Scientist: The target is a NusA N-terminal domain-containing protein from an uncultured Oscillibacter species.

Target sequence: MRGKKQKEPAGMNPAEIFAALELLEKERGIPQTFMMEKIIQAITTAYKRDHEGVENVIVDVDEEHQDLKMFVQKNVVDEEDYVDPPNEMTLEEAKAVSARYEIGDVVNIPVDKMEFGRIAAGNGKQVIIQGLREAERGMVYDEFNSKQHEILTGVVTRVDPR

Starting minibinder: SEEIYRVDKELVGRVNGETIRASLSVILDEDGTVRPIFRIGGRRIIQTMSAKDRPDSINFSIEFEKRDSDGDIRRLLVRYDGATESATLTEL

Backbone model:
């Protein structure tokens, strides 16, 4: 009889993502911060694809506690202006969450942990694989590009933060 | 998609008598996607927003929780105004 009862879920929980990125950094030198941002972009894009109409998604990355939390953002509107349920919440609904909310505020609605895990598993693995390919090309590219950059002065498109 | 616009801000605030430093990057990609990235301590809050026509129409708020040095949960708000390219960090 097995002494273990662990049944792995189909998804990728936050700890698995952090562990994969740590290993990737140790073995291939790919910065964890770079890969995490790529994974988050893929996950949020996939979430929006799976949830028609959702426009704004955030992920809170807690590196210290190795935790990821995903939210859909909803704008607080007056009931007579409530026309976009995926992205809006009535003032009455928002006040039920907290009395501090006013029309024009944004409320974060948590995404279910199981759904996050499924989307992360379906999209995070591909991002990790692509990051590996880019790192391998980047090492070849960095060697090649160094020689070209000495010849070409690179064109910088300025972004003025003012 | 390639980044075509970026604003970087450093924010300083006080929570429970402690000075808190944070940063906000607001990135607009070529396809119009807006990606705010907020960093505070060991946390990053990364957002993907629907496309905007102009940088000065990028407006958003990020509400999040942070545990202070006493272990209490604090609710914080980052607000960005694209017309002025200004941001604030406040405690709720």
């Amino acid at each position: 009889m097995r002494g273990k009862k662990q049944k792995e879920p189909a998804g990728m929980n936050p700890a698995e993502i952090f562990a994969a990125l740590e290993l990737l950094e140790k073995e291939r030198g790919i910065p964890q911060t770079f890969m995490m941002e790529k994974i988050i972009q893929a996950i949020t894009t996939a979430y929006k694809r799976d949830h028609e109409g959702v426009e704004n998604v955030i992920v809170d990355v807690d590196e210290e506690h190795q935790d990821l939390k995903m939210f859909v953002q909803k704008n607080v509107v007056d009931e007579e202006d409530y026309v976009d349920p995926p992205n809006e919440m009535t003032l009455e609904e928002a006040k039920a969450v907290s009395a501090r909310y006013e029309i024009g505020d944004v409320v974060n609605i948590p995404v279910d942990k199981m759904e996050f895990g499924r989307i992360a598993a379906g999209n995070g693995k591909q991002v990790i694989i692509q990051g590996l390919r880019e790192a391998e090309r980047g090492m070849v590219y960095d060697e090649f590009n160094s020689k070209q950059h000495e010849i070409l002065t690179g064109v910088v498109t300025r972004v003025d933060p003012r | 998609s390639e980044e075509i616009y970026r604003v970087d801000k450093e924010l300083v605030g006080r929570v429970n008598g402690e000075t808190i430093r944070a940063s906000l990057s607001v990135i607009l990609d070529e396809d119009g996607t807006v990606r705010p990235i907020f960093r505070i301590g060991g946390r990053r809050i990364i957002q993907t927003m629907s496309a905007k026509d102009r940088p000065d129409s990028i407006n958003f708020s990020i509400e999040f929780e942070k545990r202070d040095s006493d272990g209490d949960i604090r609710r914080l708000l980052v607000r960005y105004d694209g017309a002025t390219e200004s941001a604030t960090l406040t405690e709720l």

Colleague: All the structures and binding outcomes here are computed, and none is a measurement.

Scientist: The first step pairs G42->Y with R43->L. Binder G42 makes a backbone hydrogen bond with target E63, while R43 forms a salt bridge with target D60 and rests against D62. What happens?

Colleague: The pair is predicted to weaken binding greatly, and the model cannot place the binder reliably. Leucine cannot keep the salt bridge, and tyrosine may strain a loop that suits glycine. Either could be responsible.

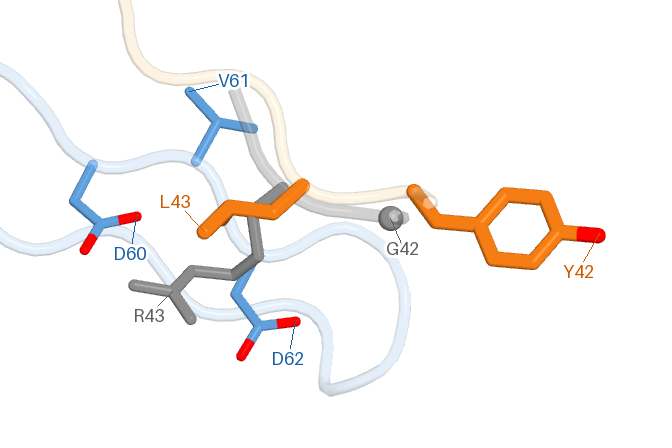
Binder swaps G42->Y and R43->L near target D60, V61 and D62, with old side chains gray, new ones orange and target residues blue. Only one of the repeated predictions is pictured each time, with dashes for its possible hydrogen bonds; the text follows the consensus of the predictions, so the two can differ.

Scientist: What about R6->F? That arginine, in the binder's first strand, has no consistent contact with the target.

Colleague: The predicted effect is strongly negative, with no dependable binding position. The contacts don't explain why. We keep the starting design.

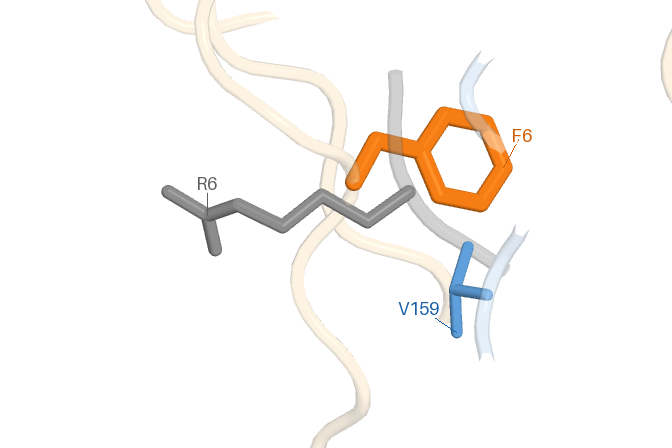
Binder swap R6->F, shown with target V159.

Scientist: Next is M49->R, in the binder's fourth strand. The methionine only grazes target K48, E55 and N56.

Colleague: The modelled interaction gets much weaker, and the binder's placement becomes uncertain. A positive charge near target K48 may be unwelcome, but that is a guess. The swap is dropped.

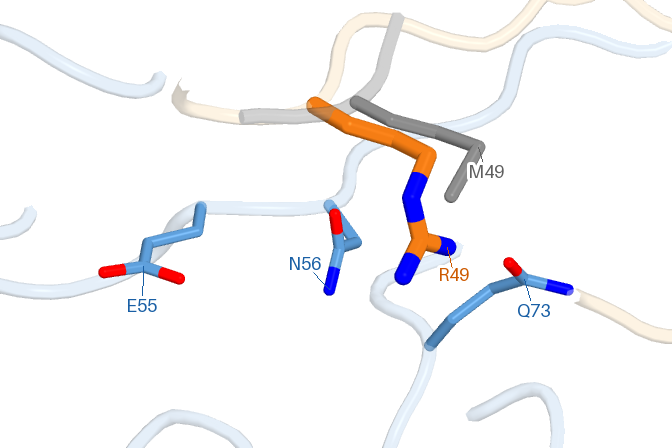
Binder swap M49->R beside target E55, N56 and Q73.

Scientist: And R75->T? In the binder's sixth strand, R75 lies against target R100, bringing like charges together.

Colleague: That is predicted to strengthen binding. The short, neutral threonine hardly reaches target R100, so the likely benefit is relief from repulsion. Removing a contact can help when the contact is unfavorable. This becomes the parent sequence.

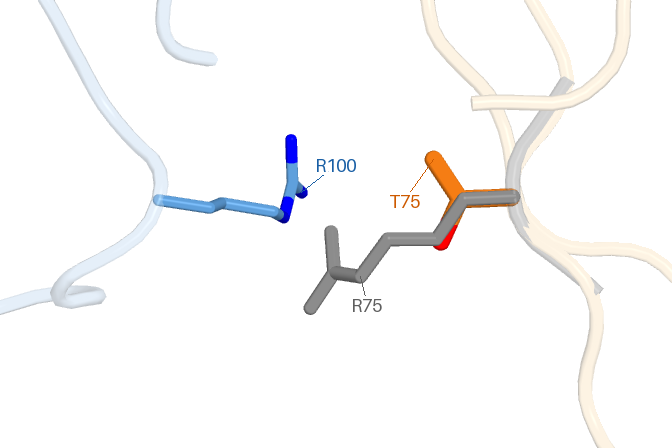
Binder swap R75->T next to target R100.

Scientist: Now take R35->Y with S50->Y. In this parent sequence, R35 in the third strand brushes target Q41, and the loop residue S50 hydrogen bonds to target K48.

Colleague: Together they have a large negative predicted effect, and no trustworthy arrangement emerges. Bulky rings might crowd the target's helix or the neighboring loop, though the swaps cannot be judged separately. Neither is kept.

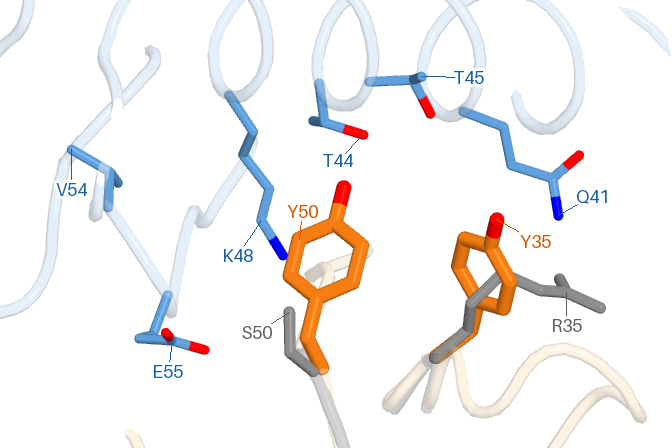
Binder swaps R35->Y and S50->Y among target Q41, T44, K48 and E55.

Scientist: How does G13->E fare? The glycine is in the binder's first strand and has no regular partner on the target.

Colleague: Predicted binding is essentially unchanged. Glutamate finds no partner either, so its charge probably has little to act on. The parent sequence stays.

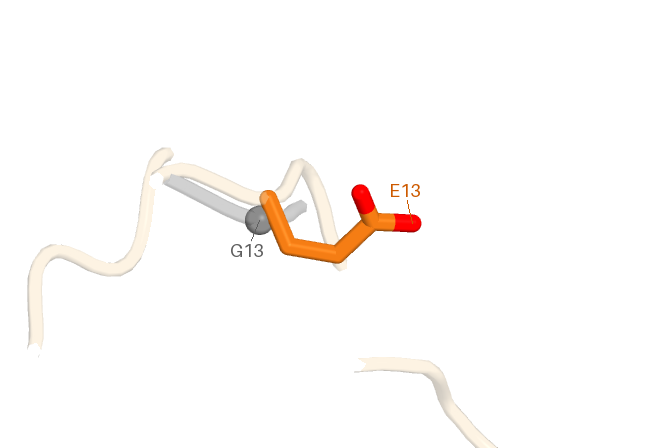
Binder swap G13->E, with no target residue close enough to draw.

Scientist: Then comes R44->L in the fourth strand. Binder R44 forms salt bridges with target E37 and E63, touches T33 and M36, and hydrogen bonds to the backbone of T33. Its own backbone pairs with target V61.

Colleague: The modelled interaction gets stronger. Leucine keeps the backbone bond and settles its side chain against target V61. Elsewhere, binder R39 picks up a salt bridge with target E63, I46 meets target E37, and M49 meets target N56. Salt bridges must repay the cost of taking charges out of water, so a nonpolar side chain beside valine may be the better bargain, especially with another arginine available for the glutamate. L44 joins the parent sequence.

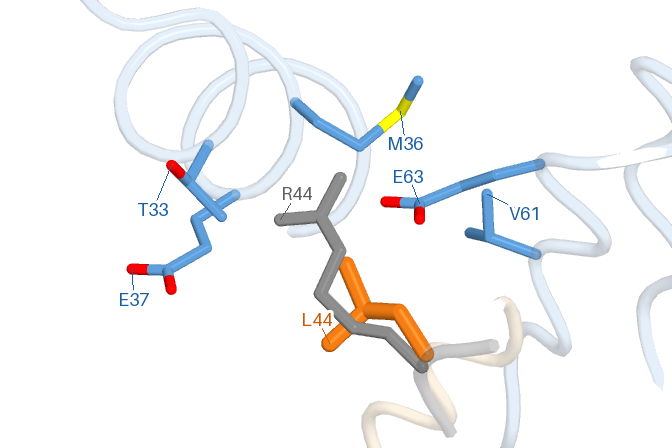
Binder swap R44->L surrounded by target T33, M36, E37, V61 and E63.

Scientist: On the same strand, what about I45->V with Q47->E? Binder I45 leans on target D60. Q47 lies against target I58 and hydrogen bonds to Q73.

Colleague: They are predicted to weaken binding sharply, leaving the docking in doubt. Valine offers less surface, and glutamate brings a charge beside nonpolar target I58, on the same face as acidic D60. Either may contribute, and both are discarded.

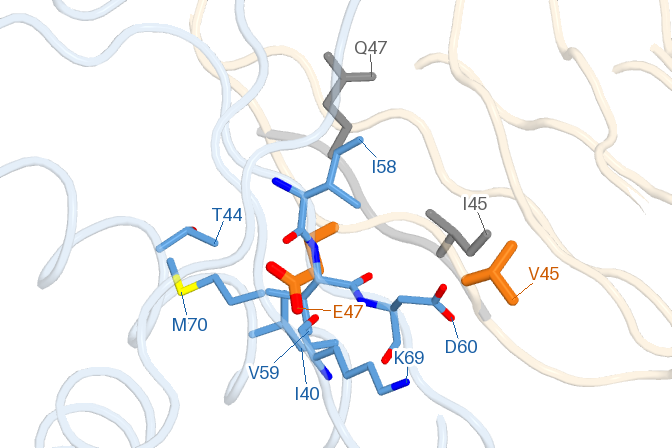
Binder swaps I45->V and Q47->E near target I58, V59 and D60.

Scientist: The next step combines R35->K and T48->D. Binder R35 touches target Q41. T48 contacts and hydrogen bonds to target T44, and pairs through its backbone with V57.

Colleague: The predicted effect is about neutral. The new residues preserve those contacts, and aspartate adds a salt bridge with target K48. Its gain may be offset by the cost of shedding water, or by aspartate's poor fit to strands. Neither swap carries forward.

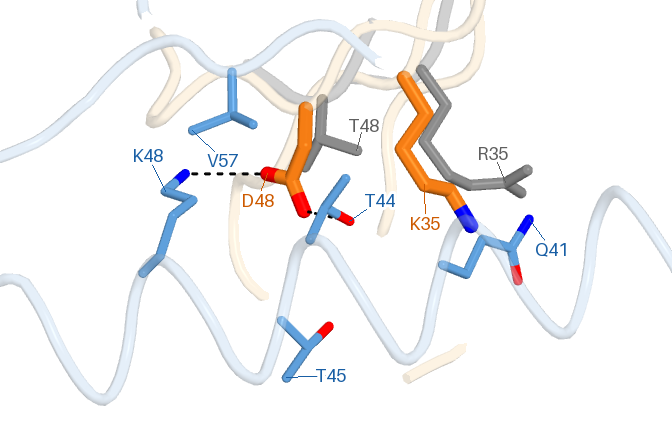
Binder swaps R35->K and T48->D with target Q41, T44, K48 and V57.

Scientist: What of G42->S with Q47->L? Binder G42 still has its backbone bond to target E63, and Q47 still touches target I58 and hydrogen bonds to Q73.

Colleague: This pair is predicted to strengthen binding. Serine retains the backbone bond and adds contact with target E64. Leucine gives up the hydrogen bond but spreads across target N56, I58 and Q73. Meanwhile, binder T48 loses its hydrogen bond to target T44, and binder I62 loses touch with target I58. Nonpolar cover for that isoleucine is a plausible benefit, but serine may share the credit. Both enter the parent sequence.

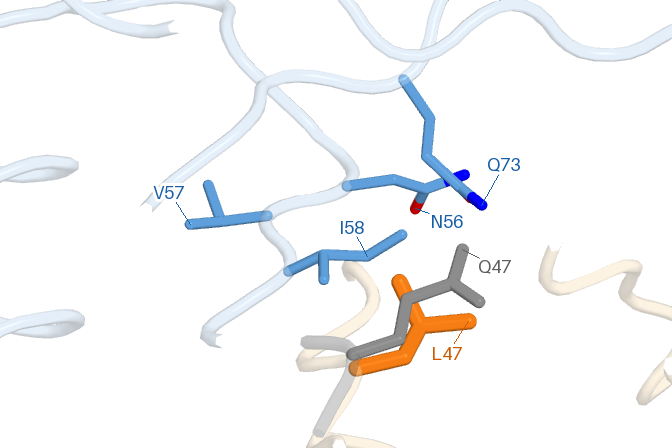
Binder swap Q47->L against target N56, I58 and Q73.

Scientist: And S50->V? The binder's serine now sits against target E55 and hydrogen bonds to its backbone, through both its own backbone and its side chain.

Colleague: The modelled interaction is about as strong as before. Valine still touches target E55, but the hydrogen bonds go, the binder shifts, and its M49 leaves target N56. Those bonds at the strand's end appear dispensable. We stay with serine.

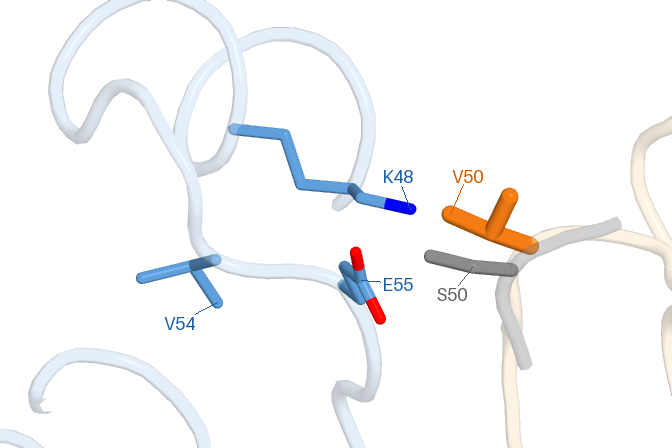
Binder swap S50->V near target K48, V54 and E55.

Scientist: At the binder's C-terminus, L92 makes only glancing contact with target R100. What does L92->W do?

Colleague: It leaves predicted binding much the same. Tryptophan reaches target R100, Y101 and D105, but a mobile chain end may gain little from being pinned down. It is not adopted.

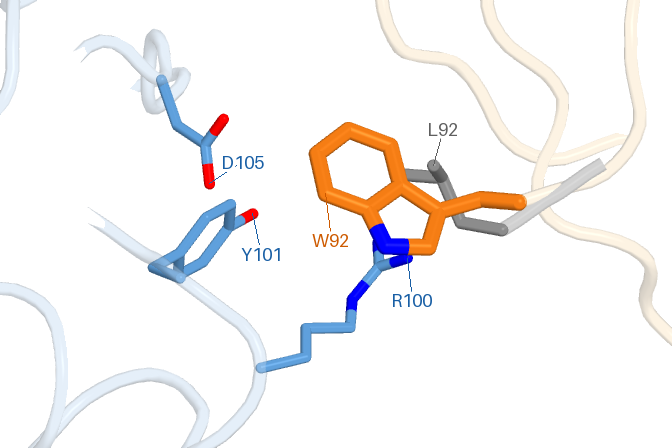
Binder swap L92->W beside target R100, Y101 and D105.

Scientist: How about D56->Q, in a binder loop with no persistent target contact?

Colleague: There is no appreciable predicted effect. Glutamine doesn't engage the target either, which suggests this charge matters little. The parent sequence stands.

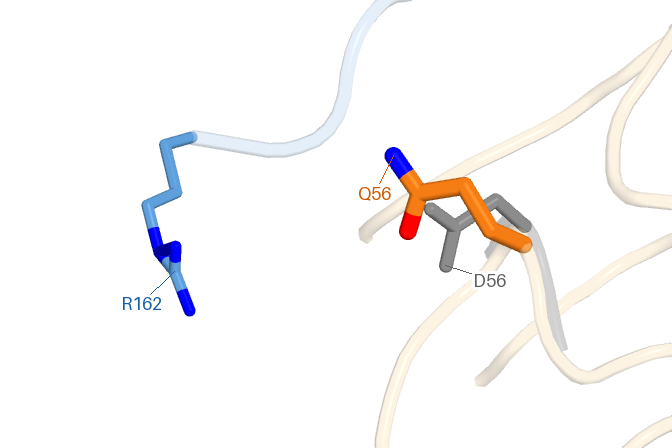
Binder swap D56->Q, shown with target R162.

Scientist: Now R39->E comes with S50->M. In the binder's third strand, R39 rests on target T33, while S50 has its contact and hydrogen bonds with target E55.

Colleague: The modelled interaction holds roughly steady. Both new side chains only skim those partners. Binder R35 gains contact with target Q41 and I37 with target E37, while M49 loses target N56. The gains and losses may balance, and neither swap is retained.

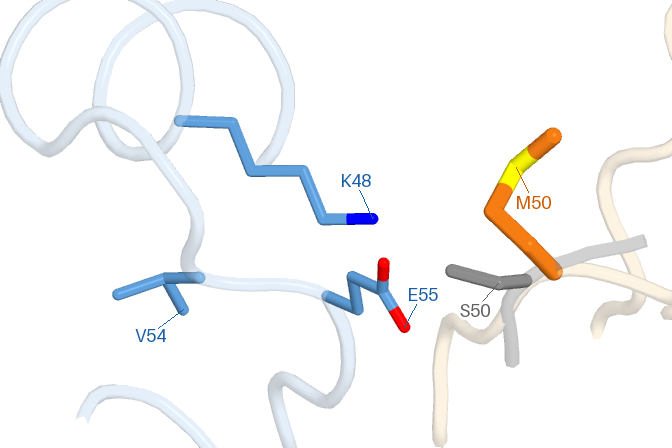
Binder swap S50->M near target K48, V54 and E55.

Scientist: Near the binder's N-terminus, E2 sits close to the like charge of target E150. What follows from E2->D?

Colleague: Predicted binding hardly moves. The shorter aspartate has no lasting target contact. Any repulsion here is probably mild, perhaps because a flexible end can move away. E2 remains.

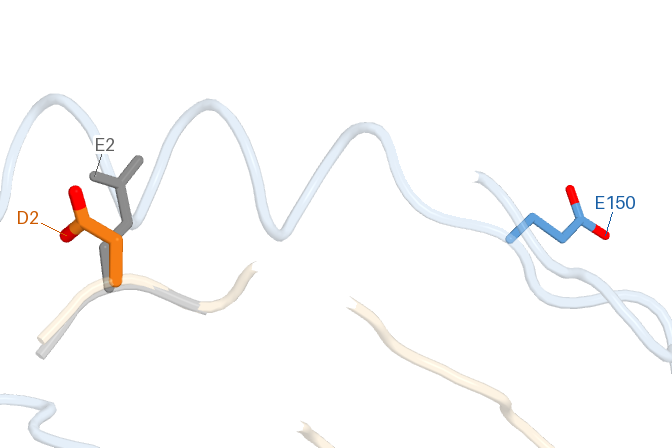
Binder swap E2->D next to target E150.

Scientist: Consider L47->Y with L92->I. Binder L47 covers target N56, I58 and Q73, and L92 just brushes target R100.

Colleague: The predicted effect is strongly negative. Tyrosine keeps those neighbors and adds a hydrogen bond to target Q73, while isoleucine stays marginal. The binder shifts, its T48 regains the hydrogen bond to target T44, and its M49 loses target N56. I suspect the larger ring disturbs how the strand sits, since position 92 tolerates tryptophan, but the swaps aren't separated. Both leucines stay.

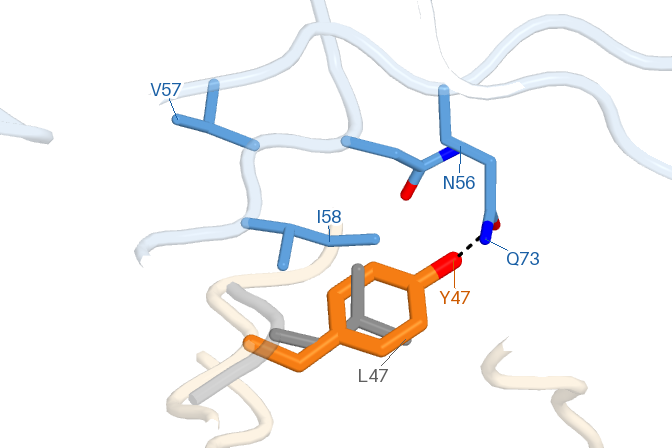
Binder swap L47->Y against target N56, I58 and Q73.

Scientist: What about R43->L with S61->N? Binder R43 has its salt bridge with target D60 and touches D62. In the fifth strand, the backbone of S61 hydrogen bonds to target Q73.

Colleague: The modelled interaction gets far weaker, and the binder has no reliable placement. Both steps containing R43->L go this way, which points toward the lost salt bridge. Each includes another swap, though, so that remains an inference. The parent sequence is unchanged.

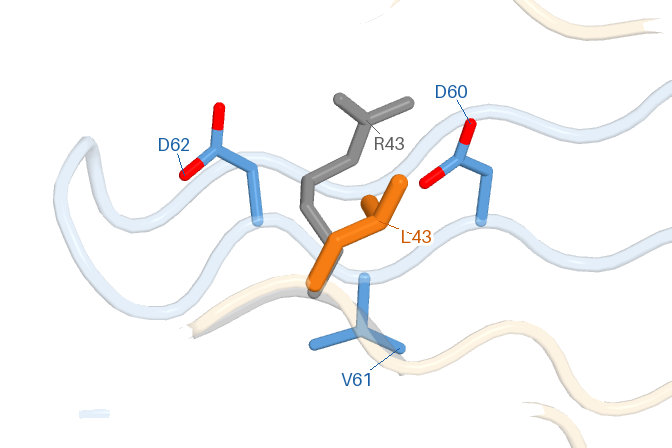
Binder swap R43->L near target D60, V61 and D62.

Scientist: Which design comes out best overall?

Colleague: The one carrying R75->T, R44->L, G42->S and Q47->L. It is predicted to bind far more strongly than the start, and its interface is modelled with confidence.

Final sequence: SEEIYRVDKELVGRVNGETIRASLSVILDEDGTVRPIFRIGSRLIILTMSAKDRPDSINFSIEFEKRDSDGDIRTLLVRYDGATESATLTEL

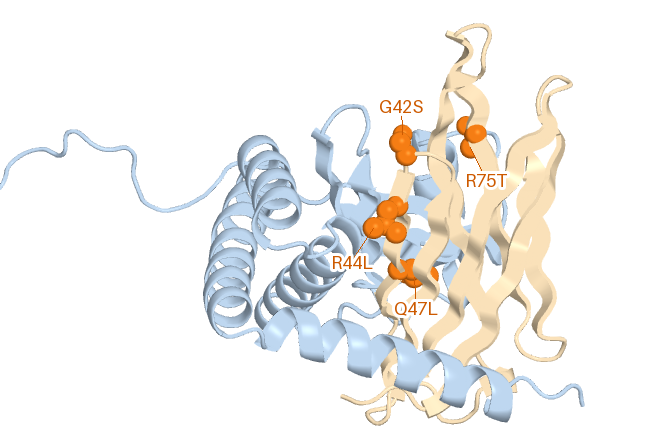
The whole final complex, with the target pale blue, the binder pale orange and side chains that differ from the start as orange spheres.

Scientist: So what does this target want from a binder?

Colleague: The predictions favor a strand that runs antiparallel along the target's own, with the backbones of binder positions 42, 44, 46, 48 and 50 bonded to target E63, V61, V59, V57 and E55. They favor aliphatic side chains along it: L44 against target V61, I46 against E37 and I40, and L47 over I58. Binder I45 and M49 rest on target D60 and N56, and position 42 does well with small side chains.

Charge is favored in particular places. Binder R43 faces acidic target D60, and binder E63 pairs with target R100 while hydrogen bonding to Y101 and N108. Position 75, also near target R100, does better short and neutral than as arginine. Binder R6 is worth keeping too, and in the final model it lies against target I151 and V155.

The predictions argue against phenylalanine at binder position 6 and arginine at 49. With less certainty, because the swaps come in pairs, they discourage losing R43, shortening I45, putting glutamate at 47, or placing tyrosine at 35, 42, 47 or 50. Extra contact at the binder's C-terminus brings no clear predicted gain, so the models favor attention to fit along the paired strand and to the charges around it.